# Fitting a minibinder to a LuxR family regulator

The target is a bacterial transcriptional regulator of the LuxR family, and the binder is a helical miniprotein of 66 residues.

Target sequence: MEIRVLIYEDNKMVRDAMQIILNGSAGYCCCGAYADGNHWERDLNGIKPDVVLMDIELPGINGVELTRRIRERFPEVKVLIQTVFNDSDKIFRAICAGASGYLLKTDPPQKYLEAINEVYNGGAPMSSSVASKVLRFFTHHNVILVSPDGINYHLSEREKYILHLMIEGHDFKSIAALAYISYETVRSHVKQIYKKLHVAGRTEAIMKAIQQGLS

Starting binder: SEEEEAVEEEMAETEAKLNPVNREILRQFAGGYRFLMKNKHKFSPEEVQEVHQKMREIMKYLLENQ

In silico complex, binder last:
Amino acid sequence: MEIRVLIYEDNKMVRDAMQIILNGSAGYCCCGAYADGNHWERDLNGIKPDVVLMDIELPGINGVELTRRIRERFPEVKVLIQTVFNDSDKIFRAICAGASGYLLKTDPPQKYLEAINEVYNGGAPMSSSVASKVLRFFTHHNVILVSPDGINYHLSEREKYILHLMIEGHDFKSIAALAYISYETVRSHVKQIYKKLHVAGRTEAIMKAIQQGLS
Amino acid sequence: SEEEEAVEEEMAETEAKLNPVNREILRQFAGGYRFLMKNKHKFSPEEVQEVHQKMREIMKYLLENQ
Repeated sequence: MEIRVLIYEDNKMVRDAMQIILNGSAGYCCCGAYADGNHWERDLNGIKPDVVLMDIELPGINGVELTRRIRERFPEVKVLIQTVFNDSDKIFRAICAGASGYLLKTDPPQKYLEAINEVYNGGAPMSSSVASKVLRFFTHHNVILVSPDGINYHLSEREKYILHLMIEGHDFKSIAALAYISYETVRSHVKQIYKKLHVAGRTEAIMKAIQQGLS
Repeated sequence: SEEEEAVEEEMAETEAKLNPVNREILRQFAGGYRFLMKNKHKFSPEEVQEVHQKMREIMKYLLENQ
């Protein structure tokens, strides 16, 4: 019995290397390898993998959102995230979106095979150093960007910063000064924030952000 | 464990009382909670207790703010 692995990885050299490792290892096969997940539903319906090896930094639909979609639509499919070291906020969000485990792109091939087997059997592979970071984010940080079914907030980093300043009580003139942008640019960002949060104004935006742990 | 089972039962009860937006937020925190519990051997007993407490605080917050 082979564990069937589908790969989403935009770097061709990495993607090709992973295919070789999987297909050269007894008990594993690569059943698909794609540069992005823009056709994820077609891919998964057609292939029906056991495990998706997911680059967190994908072009198009990003890896956190793609994890959420896959886990919602195909809950039997395990998602194993891979990334570079520096993106701990995205790691936590991917776990909350339903990721089954986590690896660094620098981890050796044997670690990848062990992790794939572990998630296939219901485990949750993660190094102790990453585990400590995830625990800290969970216990000491309540900002999690939520993508409800069919509703996606998708706040940019700039929009999150502006929303944070609004929650602290700054007016748009102060926000412009603190963020080193024009008043008109602040108004444009705020319009996008209201649109993305599905609110009509400042009070509603702040209340929704606080209620949903966006601050 | 007994406490883990209690928290899971509380999550199920809480989910039934939440509006759709807060239910989705609970689902995501529950995902984080369960992932941490699968890795609890990597944490001290005090750290595991903090995870339980935080999950309960999240549930209370979501119930009070809908």

The site is a largely hydrophobic surface formed by target helices bearing F92, I95, C96, V134, L135 and F138, bordered by loops that include G122, A124 and M126. The binder meets it with its second and third helices. All structures and changes in binding here are computed, not measured.

Each mutant is compared with the parent, the best design up to that point. Mutations always refer to the binder.

## 1. N39S+Y61F

How would the binder fare with N39S+Y61F, when N39 hydrogen-bonds to the target's A124 backbone and lies against M126, and Y61 grazes target I210?

Likely worse than the parent. The mutant has no reliable modelled pose. Serine may be too short to keep the hydrogen bond, though the loss of the tyrosine hydroxyl could also matter.

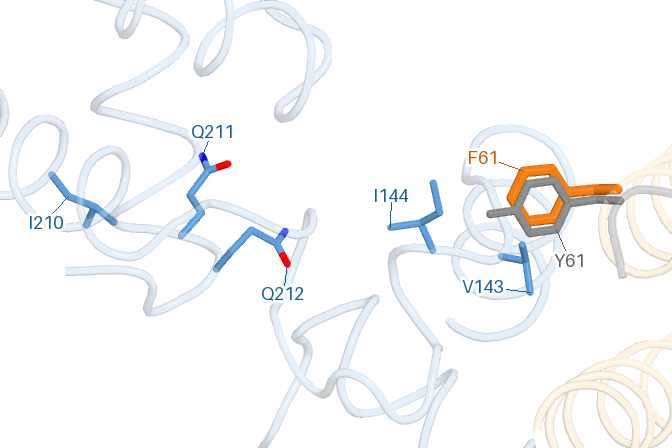
Y61F near target I210, Q211 and Q212, with the old side chain gray, the new one orange and target residues blue. Throughout, dashed lines are the polar contacts of just the one model drawn; the text counts only contacts that most of the models share.

## 2. G32E+N65L

Binder G32 only brushes target I95 and F138, and N65 makes no lasting contact. Does G32E+N65L make the association less stable?

Yes, it is predicted to be far less stable, and no clear binding position emerges. Burying a charge among hydrophobic side chains is a plausible cause, but G32E is not tested alone.

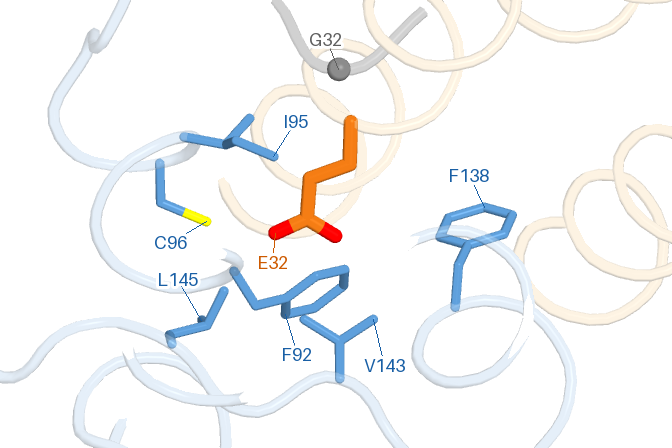
G32E beside target F92, I95, C96 and F138.

## 3. V51I+K54V

Which way does binding move with V51I+K54V, given that V51 rests on target L135 and F138, and K54 on F138 and T139?

Sharply downward, by prediction, leaving the binder's placement uncertain. Isoleucine may crowd a close fit, or valine may lack lysine's reach across the target helix.

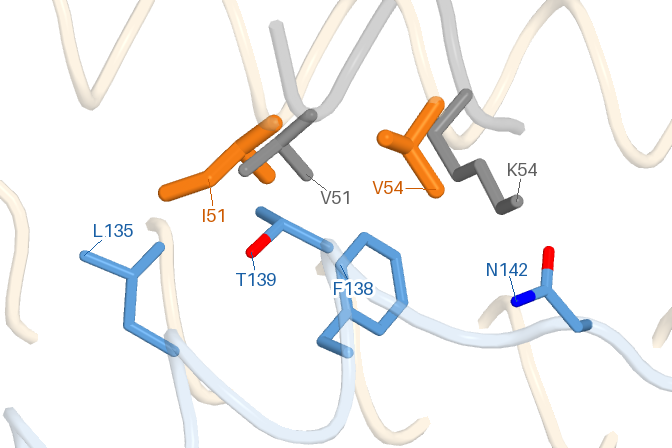
V51I+K54V opposite target L135, F138 and T139.

## 4. Q28G+G32V

Binder Q28 lies against target C96 and V146, while G32 skims I95 and F138. Does Q28G+G32V hurt binding?

No, predicted binding is essentially unchanged. V32 settles against target F92, I95 and F138, but G28 keeps only a faint touch on C96. Binder I58 also replaces Y33 against F138. A gain at position 32 may be cancelling a loss at 28.

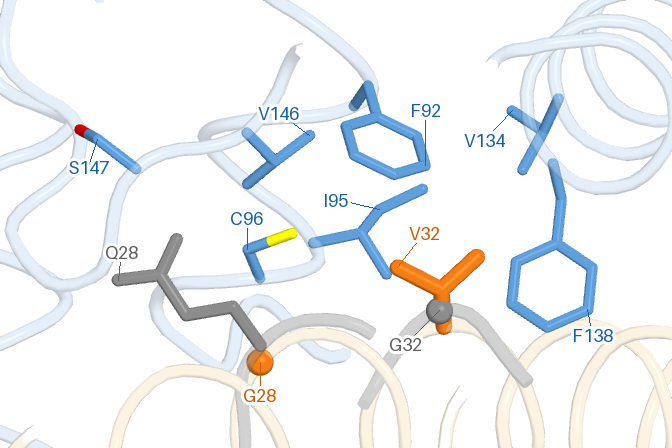
Q28G+G32V with target F92, I95, C96, F138 and V146.

## 5. K42T+K54N

Binder K42 hydrogen-bonds to the target's M126 backbone, and K54 lies across F138 and T139. Does K42T+K54N help or hurt?

It is predicted to hurt badly, and the mutant cannot be placed with confidence. Both replacements are shorter and uncharged, so either may fall short of its partners. The parent remains the starting design.

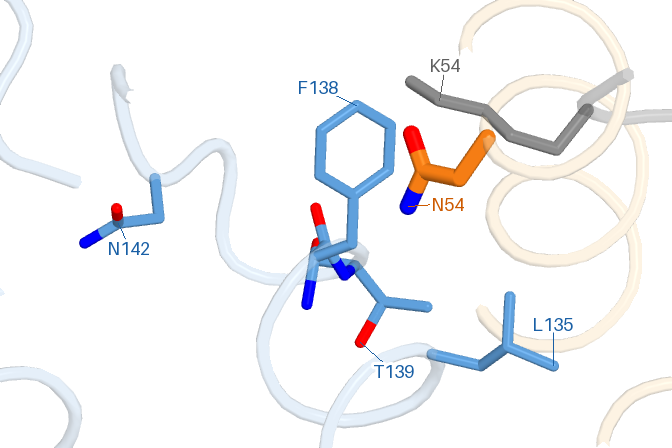
K54N near target L135, F138 and T139.

## 6. E24D

How would the binder fare with E24D, at a glutamate that leans on target P148?

Likely far worse than the parent, with no dependable pose. Aspartate keeps the charge but is a carbon shorter and less comfortable in a helix. That may contribute, though this modest contact hardly explains so large a drop.

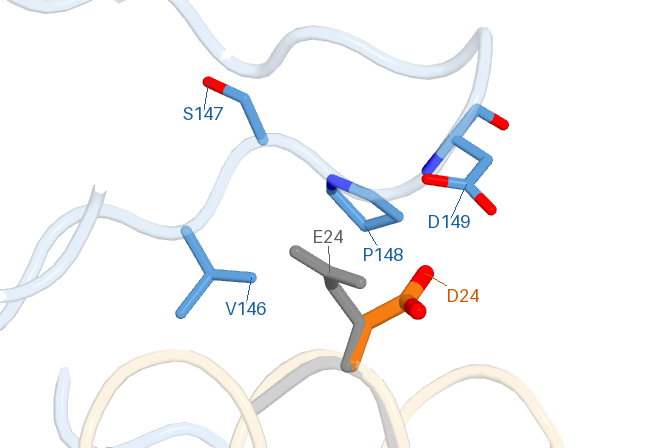
E24D, overlaid on the parent's pose, near target P148 and D149.

## 7. E47R

Binder E47 rests against target L135. Does E47R make the association less stable?

Yes, it is predicted to be less stable, and the binding position becomes uncertain. Arginine reverses the charge and adds length, either of which might disturb this edge. The parent shows no salt bridge to the target here, so the cause is unclear.

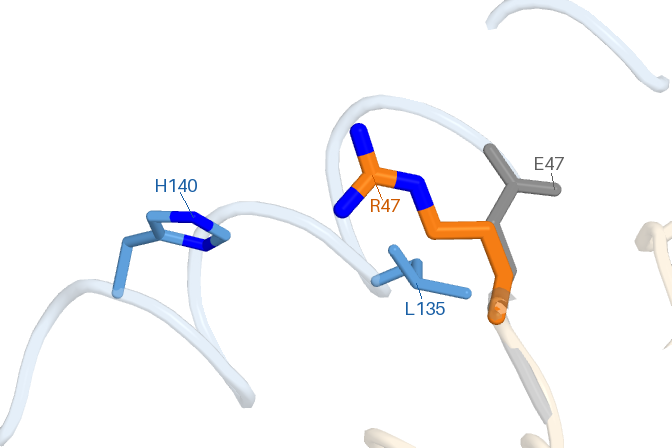
E47R, overlaid on the parent's pose, near target L135 and H140.

## 8. K38A+K54R

Binder K38 hydrogen-bonds to the target's G122 backbone and lies on A124, while K54 covers F138 and T139. Which way does binding move with K38A+K54R?

In the prediction it stays flat. A38 loses the hydrogen bond and scarcely reaches A124. R54 keeps lysine's packing and adds hydrogen bonds to the backbone of target F138 and H141. Binder I58 meets F138, and V51 leaves L135. Arginine may be compensating for alanine, but the parent is kept.

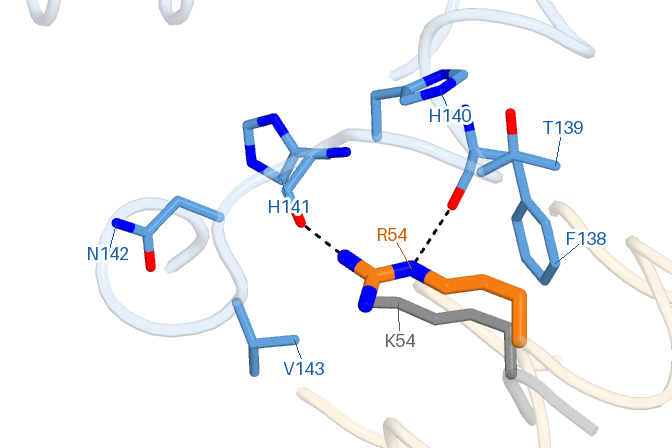
K54R beside target F138, T139 and H141.

## 9. V21E

Does V21E, which replaces a valine touching target Q212, hurt binding?

No, computed binding is about the same. E21 holds no persistent contact with the target, which suggests that the valine's contact is peripheral and contributes little.

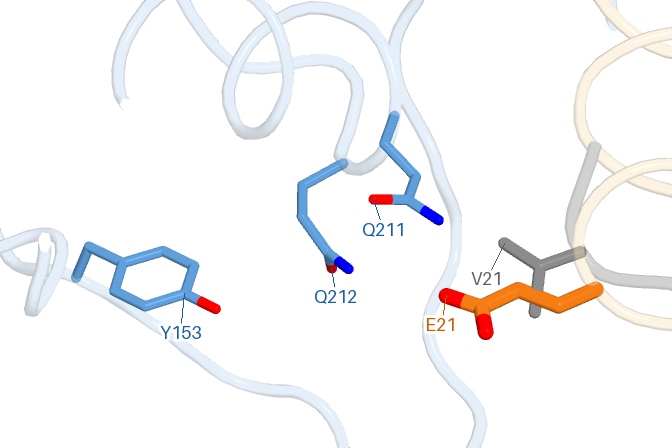
V21E near target Y153, Q211 and Q212.

## 10. G32V

The parent's G32 sits just within reach of target I95 and F138. Does G32V alone help or hurt?

It is predicted to help, and this mutant becomes the parent. V32 nestles against target F92, I95 and F138, and binder I58 again takes over from Y33 on F138. Valine seems to fill a hydrophobic hollow that glycine leaves empty. The result also implies that Q28G offsets this benefit in mutant 4.

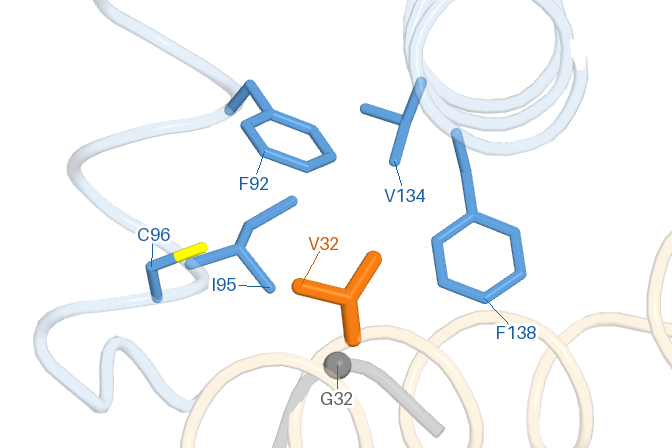
G32V among target F92, I95 and F138.

## 11. L36F

How would the binder fare with L36F, where leucine sits against target V134, L135 and F138?

Likely far worse than the parent, and no convincing pose is found. Phenylalanine is also hydrophobic, so the trouble is probably shape: a broad, rigid ring may not fit where the branched leucine does.

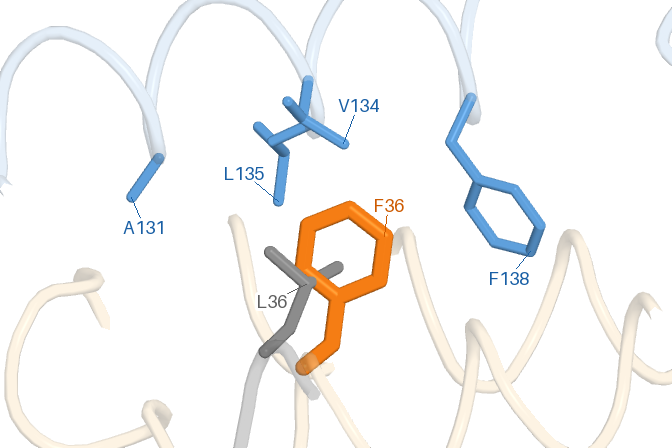
L36F facing target V134, L135 and F138.

## 12. V32I

Binder V32 contacts target F92, I95 and F138. Does V32I make the association less stable?

Yes, the modelled association weakens. I32 keeps F92 and F138 but trades I95 for C96. The extra carbon seems to shift the side chain within a hollow better sized for valine, so V32 stays.

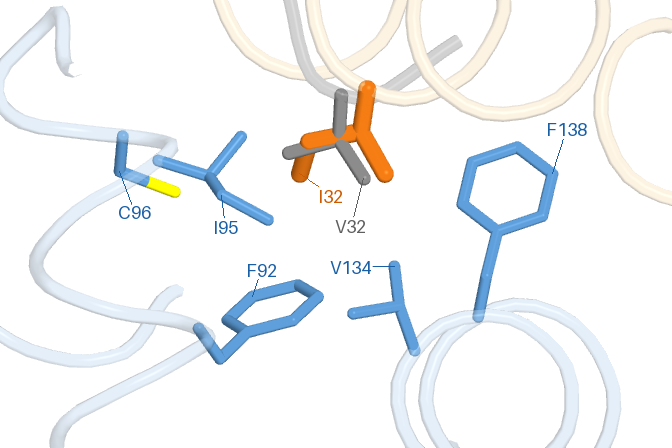
V32I among target F92, I95, C96 and F138.

## 13. Q28F

In the current parent, Q28 leans on target P148. Which way does binding move with Q28F?

Steeply downward in the prediction, without a trustworthy pose. The ring may be too bulky for this spot. Since glycine also appears to cost something, a flexible side chain of moderate size may suit it best.

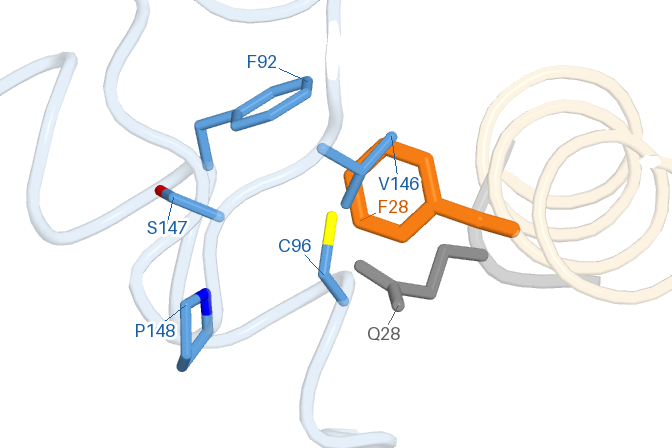
Q28F near target C96, V146 and P148.

## 14. K38L+E47L

Binder K38 hydrogen-bonds to the target's G122 backbone and touches A124, while E47 meets L135. Does K38L+E47L hurt binding?

Yes, the predicted loss is large, and the binder's placement is unresolved. Leucine cannot make lysine's hydrogen bond, but mutant 8 gives up that bond without a net loss. Leucine's shape, the removal of E47 or the lack of a compensating R54 could account for the difference.

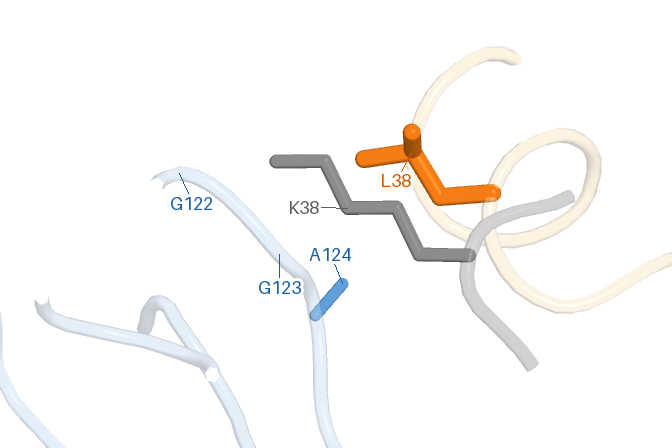
K38L beside target G122, G123 and A124.

## 15. L36M+N39M

Binder L36 fits against target V134, L135 and F138, and N39 hydrogen-bonds to the A124 backbone. Does L36M+N39M help or hurt?

It is expected to hurt greatly, and no well-defined complex results. Methionine offers neither leucine's branched shape nor asparagine's hydrogen-bond donor. Either loss would fit the earlier mutants at these positions, but this pair cannot separate them.

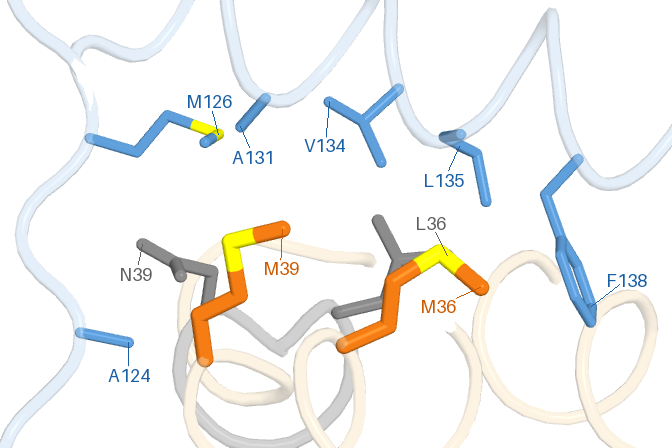
L36M+N39M opposite target A124, M126, V134, L135 and F138.

## 16. G31N

How would the binder fare with G31N, at a glycine in glancing contact with target I95?

Likely better than the parent, so G31N is carried forward alongside G32V. N31 lies against target C96 and hydrogen-bonds to its backbone. Where a target helix gives way to a loop, backbone groups are often free, and asparagine's amide seems well placed to reach one.

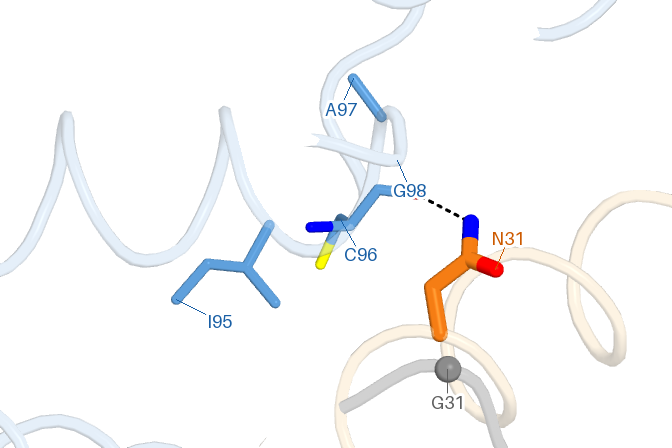
G31N beside target I95, C96, A97 and G98.

## 17. F29Y+F35M

Binder F29 touches target F138, V143 and L145, while F35 covers I95, S100, G101, A124 and M126. Does F29Y+F35M make the association less stable?

No, it is predicted to become more stable, and both mutations are kept. Y29 retains only F138, M35 keeps all of phenylalanine's partners except G101, and N31 loses its packing on C96 while holding the hydrogen bond. The contacts do not explain the gain. Flexible methionine may settle more easily, but neither mutation is tested alone.

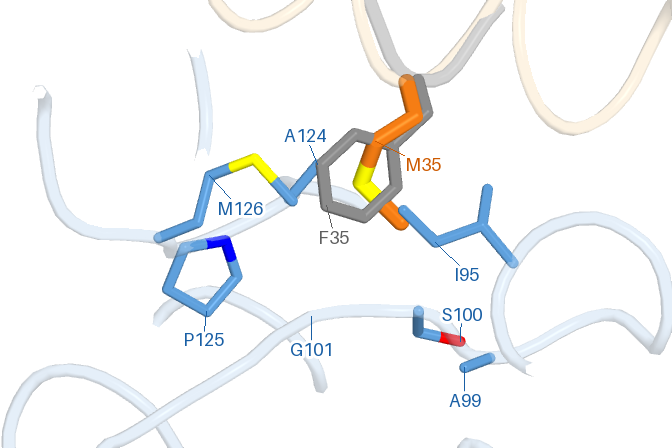
F35M among target I95, S100, G101, A124 and M126.

## What does this target want from a binder?

The best design overall carries F29Y+G31N+G32V+F35M. It is predicted to bind far better than the starting design, with a confidently modelled interface.

Final binder: SEEEEAVEEEMAETEAKLNPVNREILRQYANVYRMLMKNKHKFSPEEVQEVHQKMREIMKYLLENQ

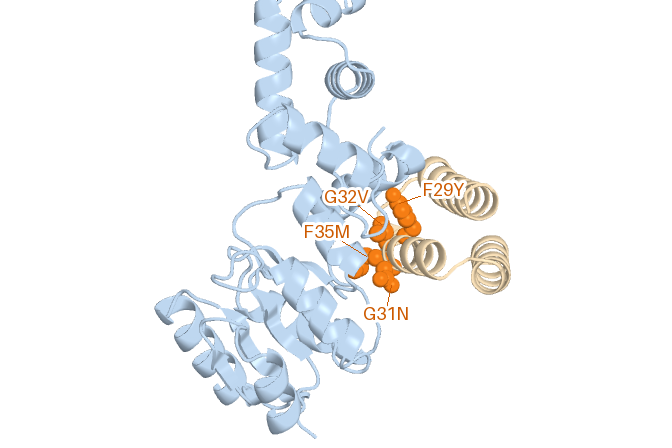
The final complex, with the target pale blue, the binder pale orange and the side chains that differ from the start as orange spheres.

The predictions favor a closely fitted hydrophobic center. Binder position 32 does best with valine against target F92, I95, C96 and F138, and position 36 with leucine against V134, L135 and F138. Binder Y29, V51, M55 and I58 also gather around target F138, while M35 spans I95 to M126. Methionine at 35 is supported only together with tyrosine at 29.

Around that center, the models favor polar side chains that reach the target's backbone: binder N31 to C96, K38 to G122, N39 to A124, K42 to M126 and K54 to H141. Only N31 is tested singly. Position 54 appears to suit a long, positive side chain, either lysine or arginine. At the edges, E24, Q28 and E47 are best retained, while position 21 tolerates glutamate.

The predictions argue against aromatic rings at 28 or 36, isoleucine at 32, aspartate at 24 and arginine at 47. Less certainly, because the evidence comes from paired mutations, they also disfavor a charge at 32 and shorter side chains at 39, 42 and 54.